A protein surface made mostly of loops poses a chemical problem: a binder must cover its oily side chains without stranding the polar groups between them, which give up water when buried. The site considered here, on the putative S-adenosyl-L-methionine-dependent methyltransferase TehB from Pseudomonadota, mixes phenylalanine, methionine and proline with histidine, serine and arginine. The binder is a nanobody, with recognition loops CDR1, CDR2 and CDR3 on a supporting framework. All structures and binding outcomes here are computed, and none has been measured.

Target sequence: MNKATYFNEKYGMTVTHSAVVATVEEHGVKPTTALDLGCGQGRNALYLALNGFDVTACDYNPSGVSQLADLAAHENLPMNTLTYDMNQAQIQGEYGLMVATVVFMFLQRERVPAILADMQAHTVSGGYNLIVSAMDTADYPCHMPFSFTFKENELREYYADWEMVEYREEIGSMHARDANGNPVQLKFVTMLARKP

Starting nanobody: QVQLQESGGGLVQAGDSLRLSCAASGRTIEDFLMGWFRQAPGKEREFVAASYGISFYADSVKGRFTISRNNAKNTVYLQMNSLKPEDTAVYYCVAIDISGFDGDGTPSIIDYWGQGTQVTVSS

Co-folded model of the target and the binder:
């Protein structure tokens, strides 16, 4: 069975984010302790657990966290789950891989520097941070009401002392359509960075 | 999939108040950033208010409009006070799925929109 689509096919869940799949399958990051920040229903956490990672999955919404814990238990997948508000910037423990996909857009802008510093401090030496988030750039302004978006090069600058295994700022899309019927476009940043 | 139905629009006088409702079905609004956009004739759709953990407002409506949720009724509200003729627009409810989907590696955001409700403010 394809691990990236197993839960989508069996339960109708959203497939694992392609950047998470690439981290494991293209960049060859080996099983280690992993923290999935803003895990939602667990599309990334469940995939990492299938690949042998020691996963802690957290989200500020306790209902989603409870449902993920039940599903992991049903599938006999070891997983730690907890309710956590990333705005607190108080990660417990240390991790070899931290994942935050499509979650920064909902964080308090004034807290983001502390949140990133906290993630960096609680990543082991040689460990990784994977971040995917929407951007607001001059060429692709973001008109969505996100509480936070990265500016051009901003995420790269936070990780200036880290090894950039992958870094892209690329055009993405929404379901919403413009006046001409084309998908509305905005930029996304995808970063996989390794701590020295 | 979520379906959104707005209600509560109408014709009012400047200075009046109006409350819009957005009833969601299919999924719980707890899974979404819920928001309101509006589109006046001949203009682009513009942001009004949104809620995900905390609430956000366009500068033009701060202090006059309040977004709120009732999770038990799966409904989001927009309380609009001190209405002005420039608030005249079709108001759309939006739900943005925080799980995202990029099946082929192209980044995307999954957003669902209601059909809109007309608000007309006469002077």
């Amino acid at each position: 069975m394809n691990k990236a689509t197993y839960f989508n096919e069996k339960y109708g869940m959203t497939v694992t984010h392609s950047a998470v799949v690439a981290t494991v399958e293209e960049h060859g990051v080996k099983p280690t302790t992993a923290l999935d920040l803003g895990c939602g229903q667990g599309r990334n956490a469940l995939y990492l657990a299938l690949n042998g990672f020691d996963v802690t999955a957290c989200d500020y919404n306790p209902s989603g966290v409870s449902q993920l814990a039940d599903l992991a238990a049903h599938e006999n997948l070891p997983m730690n789950t907890l309710t956590y508000d990333m705005n607190q910037a108080q990660i417990q423990g240390e991790y070899g891989l931290m994942v935050a996909t499509v979650v920064f857009m909902f964080l308090q802008r004034e807290r983001v520097p502390a949140i990133l510093a906290d993630m960096q401090a609680h990543t082991v030496s040689g460990g990784y941070n994977l971040i995917v988030s929407a951007m607001d750039t001059a060429d692709y302004p973001c008109h969505m009401p996100f509480s936070f978006t990265f500016k051009e090069n901003e995420l790269r600058e936070y990780y200036a002392d880290w090894e950039m295994v992958e870094y892209r700022e690329e055009i993405g899309s929404m379901h919403a359509r413009d006046a001409n019927g084309n998908p509305v476009q905005l930029k996304f940043v995808t970063m996989l960075a390794r701590k020295p | 999939q979520v379906q959104l139905q707005e209600s509560g629009g109408g014709l009012v006088q400047a200075g009046d108040s109006l409350r819009l409702s957005c009833a969601a079905s299919g999924r719980t609004i707890e899974d979404f950033l819920m928001g309101w956009f509006r589109q006046a004739p001949g203009k682009e759709r513009e942001f009004v208010a949104a809620s995900y953990g905390i609430s956000f407002y366009a500068d033009s409506v701060k202090g006059r409009f309040t977004i709120s949720r009732n999770n038990a009724k799966n409904t989001v509200y927009l309380q609009m006070n001190s209405l002005k003729p420039e608030d005249t627009a079709v108001y759309y409810c939006v739900a943005i799925d925080i799980s995202g989907f990029d099946g082929d590696g192209t980044p995307s955001i999954i957003d669902y929109w209601g059909q809109g409700t007309q608000v007309t403010v006469s002077s």

Residues are numbered sequentially along each chain, without an antibody numbering scheme. Each step edits the nanobody and is compared with the parent sequence, the best design up to that point.

The first step is Gly105Leu, at a CDR3 glycine with no steady contact to the target. The modelled interaction gets weaker, and the parent sequence stays. The variant cannot be placed reliably on the target, so its contacts are unknown. Glycine allows backbone angles that leucine resists, and the loop may need that freedom.

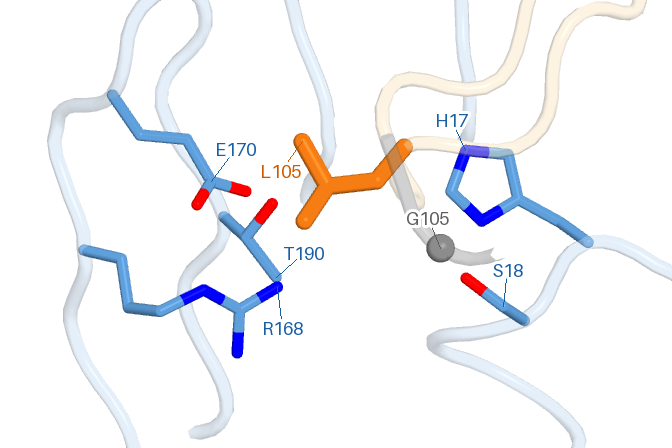
Gly105Leu, overlaid on the parent's pose near target His17, Ser18 and Glu170, with the old side chain gray, the new one orange and target residues blue. These views use one predicted model apiece and draw its polar contacts as dashes; some don't hold up in repeat predictions, and the text doesn't count them.

Ile110Asn replaces a CDR3 side chain resting against target His175. The modelled interface is essentially unchanged, and the edit is not adopted. Asparagine keeps the contact and adds a hydrogen bond to the histidine, which perhaps only repays the cost of taking an amide out of water.

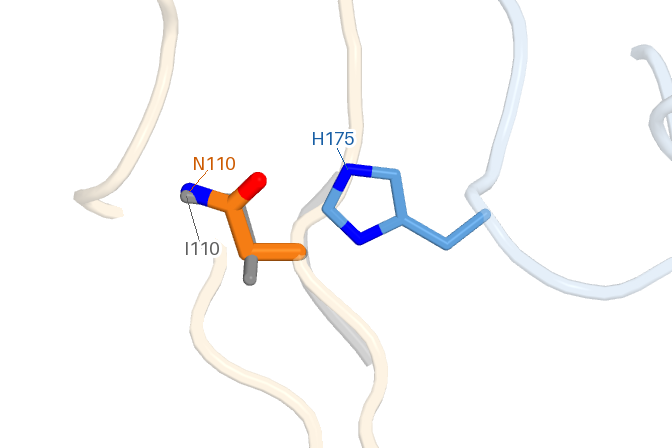
Ile110Asn beside target His175.

Tyr52Lys/Phe56Ile removes two aromatic rings from CDR2, where Tyr52 lies against target Phe106 and Phe56 against target Ser147. The pair is predicted to stabilize the complex and enters the parent sequence. Lys52 still meets Phe106, while Ile56 reaches target Pro145 as well as Ser147. Binder Leu33 and Ile96 also gain contact with Pro145, although binder Asp111 loses some of its hold. Slimmer side chains may let the nanobody settle around the proline, but neither edit can be credited alone.

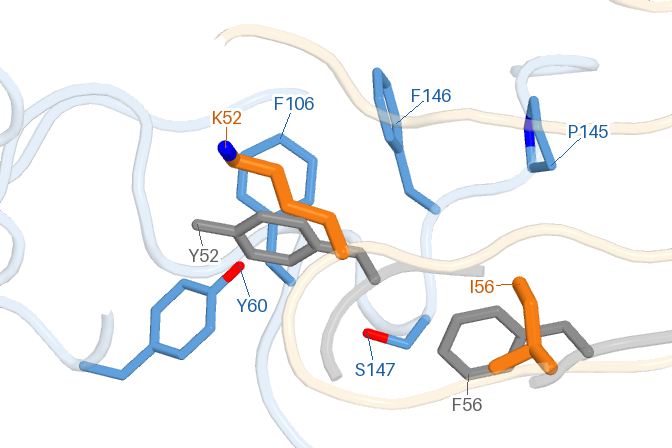
Tyr52Lys/Phe56Ile with target Phe106, Pro145, Phe146 and Ser147.

In CDR3, Ser99Asn/Thr106Asp changes a serine that grazes target Thr14 and Arg43 and a threonine that grazes target Ile171 and Gly172. The modelled interface deteriorates, so both edits are dropped. Asn99 remains as marginal as the serine, Asp106 finds no steady partner, and binder Ile109 loses target Met144. The new polar groups apparently gain nothing in return.

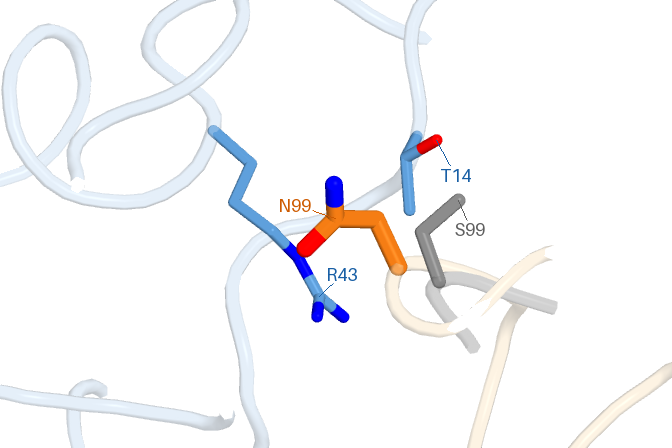
Ser99Asn near target Thr14 and Arg43.

Phe101Tyr adds a hydroxyl to a CDR3 ring that has no persistent contact with the target. Here the modelled interaction gets stronger, and Tyr101 is carried forward. The tyrosine lies against target His17 and Ser18, although binder Ile109 and Asp111 shed some contacts. A ring with a polar tip plausibly suits these polar neighbors better than a purely oily one.

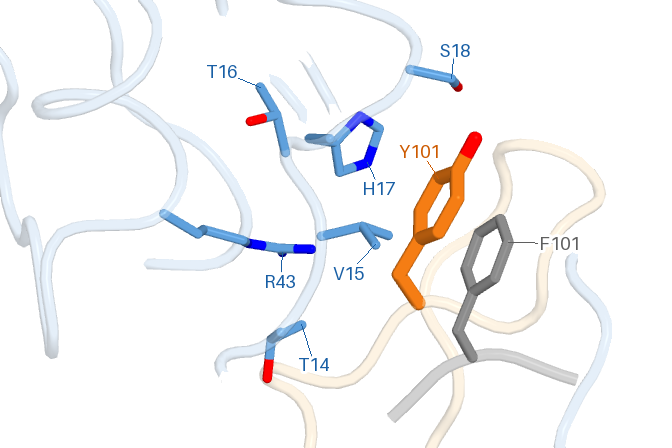
Phe101Tyr with target residues Thr14 through Ser18 and Arg43.

Next comes Ile54Val/Ile98Lys. In CDR2, Ile54 touches target Gln108 and Ser147; in CDR3, Ile98 sits in a hydrophobic pocket formed by target Val102, Met105, Phe106 and Phe146. The combination is predicted to destabilize the complex severely and is discarded. Val54 has no steady contact, Lys98 retains only Phe106, and binder Leu33 and Ile56 lose target Pro145. A charge in an oily pocket is a likely cost, but the shortening at 54 may contribute too.

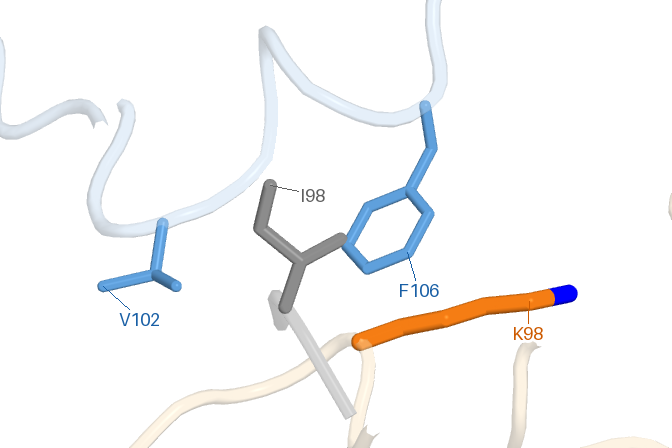
Ile98Lys near target Val102 and Phe106, with the parent overlaid on the new pose.

Ile109Leu moves a methyl branch on a CDR3 residue that contacts target Phe146, Met174 and Phe188 and hydrogen-bonds, backbone to backbone, with target His175. The modelled interaction weakens, and isoleucine stays. Leucine keeps those partners and adds target Met105 and a backbone bond to Ser173, so the contacts do not explain the result. Isoleucine's branch near the backbone may better support an extended, strand-like shape.

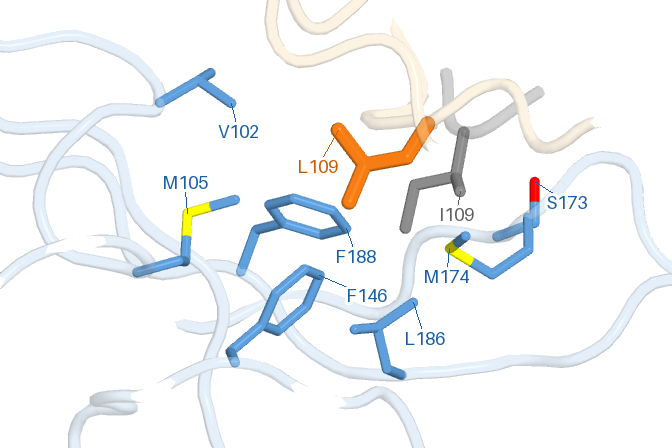
Ile109Leu among target Met105, Phe146, Met174 and Phe188.

With Tyr101Arg, the ring lying against target His17 and Ser18 gives way to a flexible, charged chain. The modelled interface deteriorates, and the parent sequence keeps its tyrosine. Arginine makes no lasting contact. Since phenylalanine made none either, the position seems to benefit from a ring and a hydroxyl together.

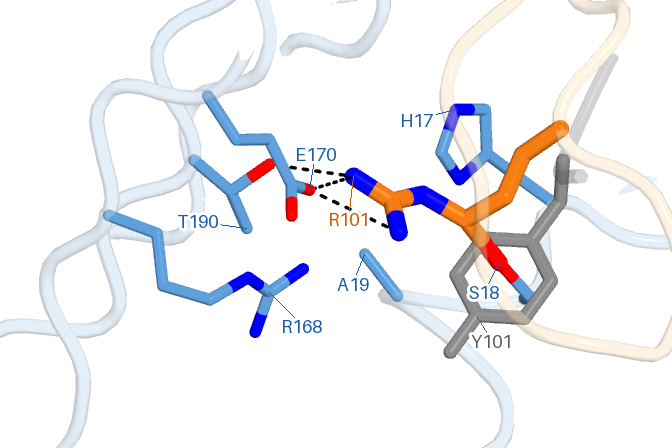
Tyr101Arg near target His17, Ser18 and Glu170, with the parent overlaid on the new pose.

Ile54Phe enlarges the CDR2 side chain that meets target Gln108 and Ser147. The modelled interaction becomes much weaker, and the edit is rejected. Phenylalanine keeps both partners and also reaches target Phe106 and Leu107. A longer list of contacts need not mean a better fit, and the rigid ring may be awkward to accommodate.

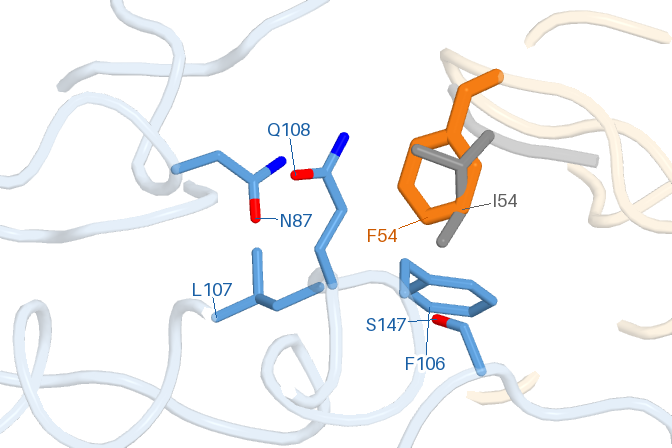
Ile54Phe with target Phe106, Leu107, Gln108 and Ser147.

Ile54His puts a smaller, polar ring in place of the same isoleucine, beside target Gln108 and Ser147. This is predicted to destabilize the complex, so Ile54 remains. Histidine touches target Leu107 and Gln108 and hydrogen-bonds to Ser147. As both rings fall short despite differing in polarity, shape is the likelier issue.

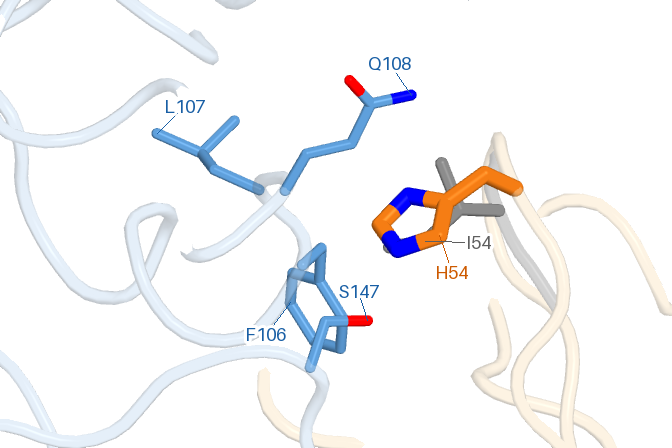
His54 from the edit Ile54His, shown with target Leu107, Gln108 and Ser147.

Ile56Val/Ser99Asp trims the CDR2 residue covering target Pro145, Phe146 and Ser147, and charges a CDR3 position whose backbone hydrogen-bonds to target Arg43. The modelled interface deteriorates, and neither edit is kept. Asp99 forms a salt bridge with Arg43 and touches target Val102, while Val56 holds only Ser147. Lost hydrophobic contact or the cost of dehydrating aspartate could outweigh the salt bridge; this step cannot separate them.

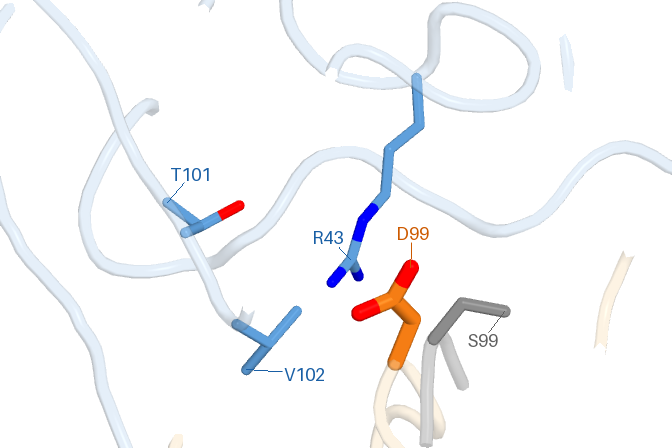
Ser99Asp beside target Arg43, Thr101 and Val102.

Ile98Met places a longer, unbranched chain in the pocket of target Val102, Met105, Phe106 and Phe146. The result is a weaker modelled interaction, leaving the parent sequence as it is. Methionine touches the same residues and extends to target Phe188. It may crowd the pocket, or pay for fixing a flexible chain in place.

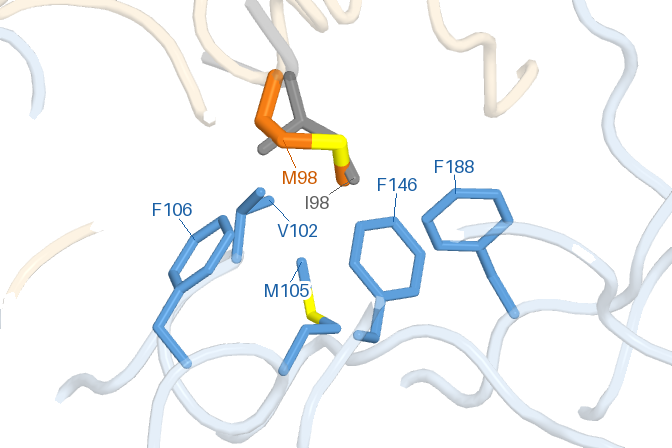
Ile98Met among target Val102, Met105, Phe106, Phe146 and Phe188.

Glu30Asn/Ala50Tyr alters a CDR1 glutamate that skims target Asn61 and Ser63 and a CDR2 alanine resting on target Pro145. The modelled interface deteriorates sharply, and the pair is set aside. No dependable arrangement of the complex emerges. Tyrosine could well be too large for the space beside the proline, though the edit at 30 cannot be excluded as a cause.

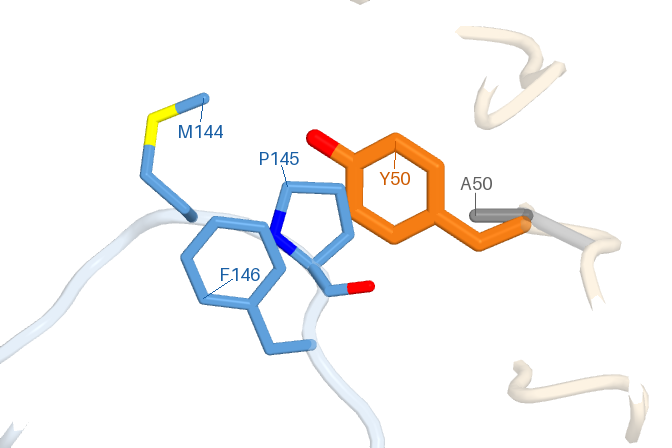
Ala50Tyr, overlaid on the parent's pose beside target Met144, Pro145 and Phe146.

Asp111Phe exchanges a CDR3 acid touching target Ala176 for an aromatic ring. The modelled interaction stays about as strong, and the parent sequence retains aspartate. Phenylalanine meets target Met144, Arg177 and Asp178, and the framework reaches target Ala179 and Asn180. However, binder Ile109 loses its backbone bond to target His175, and Ile110 and Ile56 lose contacts too. The gains and losses appear to cancel.

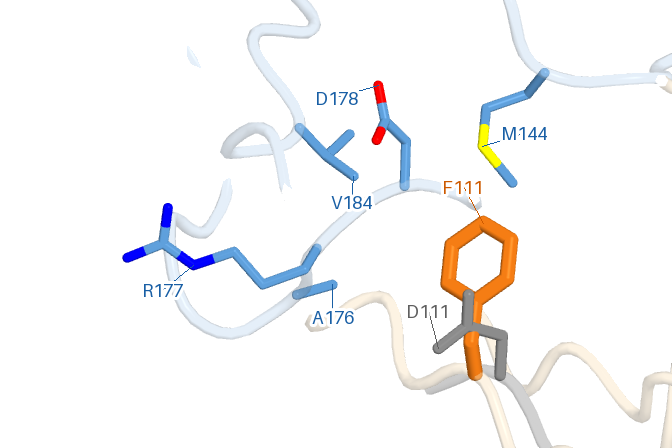
Asp111Phe with target Met144, Ala176, Arg177 and Asp178.

Ile98Val removes one carbon from the side chain held by target Val102, Met105, Phe106 and Phe146. The edit is predicted to stabilize the complex and joins the parent sequence. Valine touches the same pocket residues, so the contacts alone offer no explanation. Taken with the methionine result, it suggests a tight pocket that prefers a compact hydrophobic group.

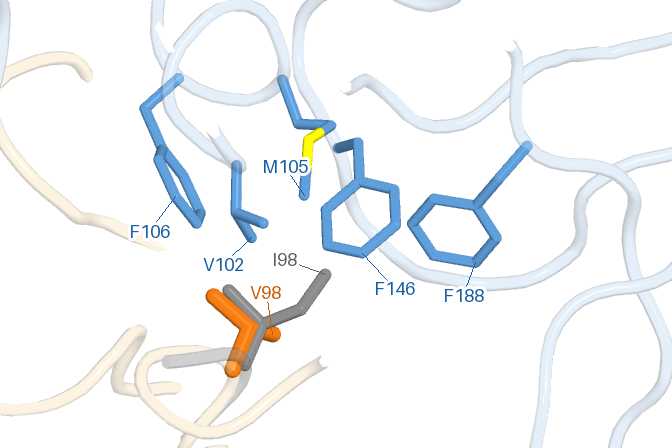
Ile98Val with target Val102, Met105, Phe106, Phe146 and Phe188.

Val98Ile/Gly105Asp restores that carbon in the same pocket and replaces a CDR3 glycine that now brushes target Ser173. The modelled interaction gets weaker, so Val98 and Gly105 stay. Isoleucine contacts the pocket plus target Phe188, while aspartate only grazes target Ser18. The previous step suggests that isoleucine accounts for at least part of the loss, leaving aspartate's share uncertain.

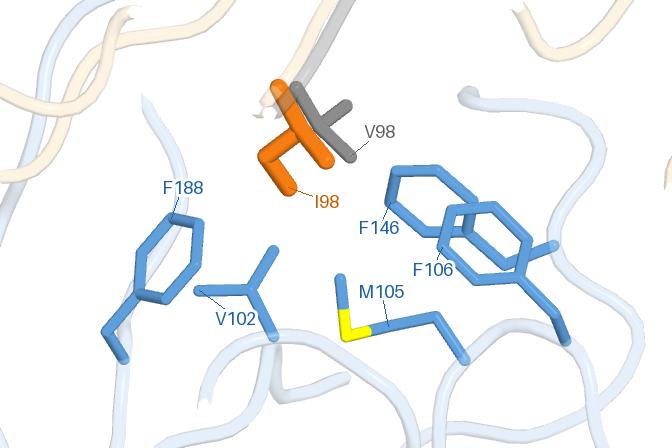
Val98Ile amid target Val102, Met105, Phe106, Phe146 and Phe188.

Pro107Arg/Ser108Gly changes a CDR3 proline that by now has no steady contact and a serine lightly touching target Ser173 and Met174. The modelled interface improves, and both edits pass into the parent sequence. The new residues make only slight contact, Arg107 with Ser173 and Gly108 with Ser173 through His175. Elsewhere, binder Tyr101 gains contact with Ser173 and the backbone of binder Gly105 hydrogen-bonds to it. A more flexible loop may settle better, although the two edits are not tested separately.

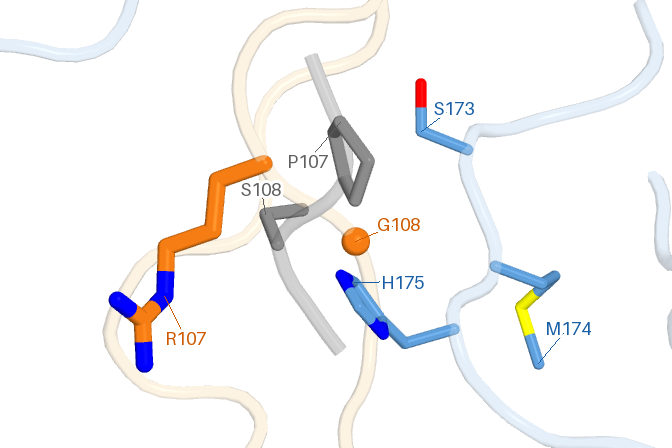
Pro107Arg/Ser108Gly alongside target Ser173, Met174 and His175.

Ser99Tyr/Gly103Gln enlarges two CDR3 residues: the serine just reaches target Thr14 and Arg43, and the glycine just reaches target His17 and Ser173. The modelled interaction gets far weaker, and the pair is not kept. The nanobody shifts on the target. Tyr99 takes over contact with target Val102 and a backbone bond to Arg43, both lost by binder Tyr101, while Gln103 finds no steady partner. Binder Arg107 gains a salt bridge to target Glu170, but added bulk at either edited position may have displaced a better arrangement.

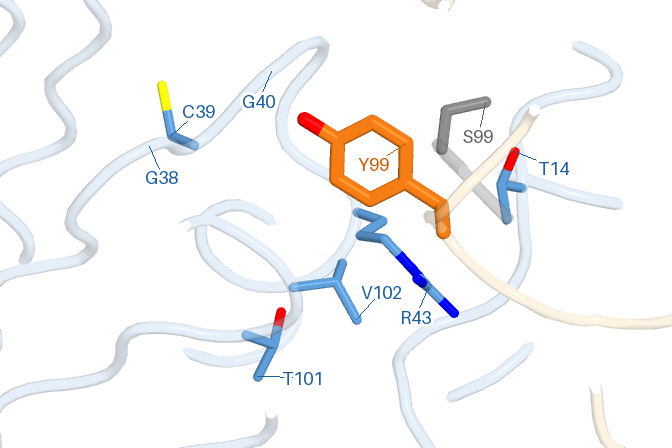
Ser99Tyr with target Thr14, Arg43 and Val102.

The best design overall carries Tyr52Lys/Phe56Ile/Ile98Val/Phe101Tyr/Pro107Arg/Ser108Gly. Its modelled interaction is far stronger than that of the starting nanobody, and its interface is predicted with confidence.

Final nanobody: QVQLQESGGGLVQAGDSLRLSCAASGRTIEDFLMGWFRQAPGKEREFVAASKGISIYADSVKGRFTISRNNAKNTVYLQMNSLKPEDTAVYYCVAIDVSGYDGDGTRGIIDYWGQGTQVTVSS

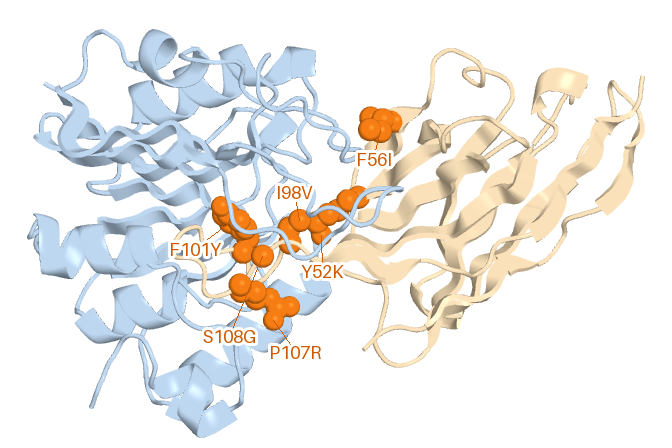
The whole final complex, with the target pale blue, the binder pale orange and side chains that differ from the start as orange spheres.

The predictions favor a binder that fits this target's hydrophobic patches closely. Target Pro145 is surrounded by binder Leu33, Phe37, Phe47, Ala50, Ile56 and Ile96, while binder Lys52 lies against target Phe106. The pocket of target Val102, Met105, Phe106 and Phe146 does best with a small branched side chain, valine, at binder position 98. Isoleucine is preferred at binder position 54, beside target Gln108 and Ser147, and at 109, which meets target Phe146, Met174 and Phe188 and pairs its backbone with Ser173 and His175.

Toward the polar side of the site, the predictions favor tyrosine at binder position 101 and glycine at 105, in a loop carrying Arg107 and Gly108 together. In the final model, Tyr101 lies against target Val102, Gly172, Ser173 and Phe188 and bonds through its backbone to Arg43, while binder Asp102 contacts target His17 and hydrogen-bonds to Ser18. Binder positions 110 and 111 tolerate the changes tried.

The predictions argue against rings at binder position 54, longer chains at 98, arginine at 101 and leucine at 105 or 109. Paired edits also cast doubt on a charge at 98, bulk at 50 or 103, shortening at 54 or 56, and replacing Ser99. Throughout, the models favor a side chain of fitting size and shape over one that merely adds a contact, a hydrogen bond or a salt bridge.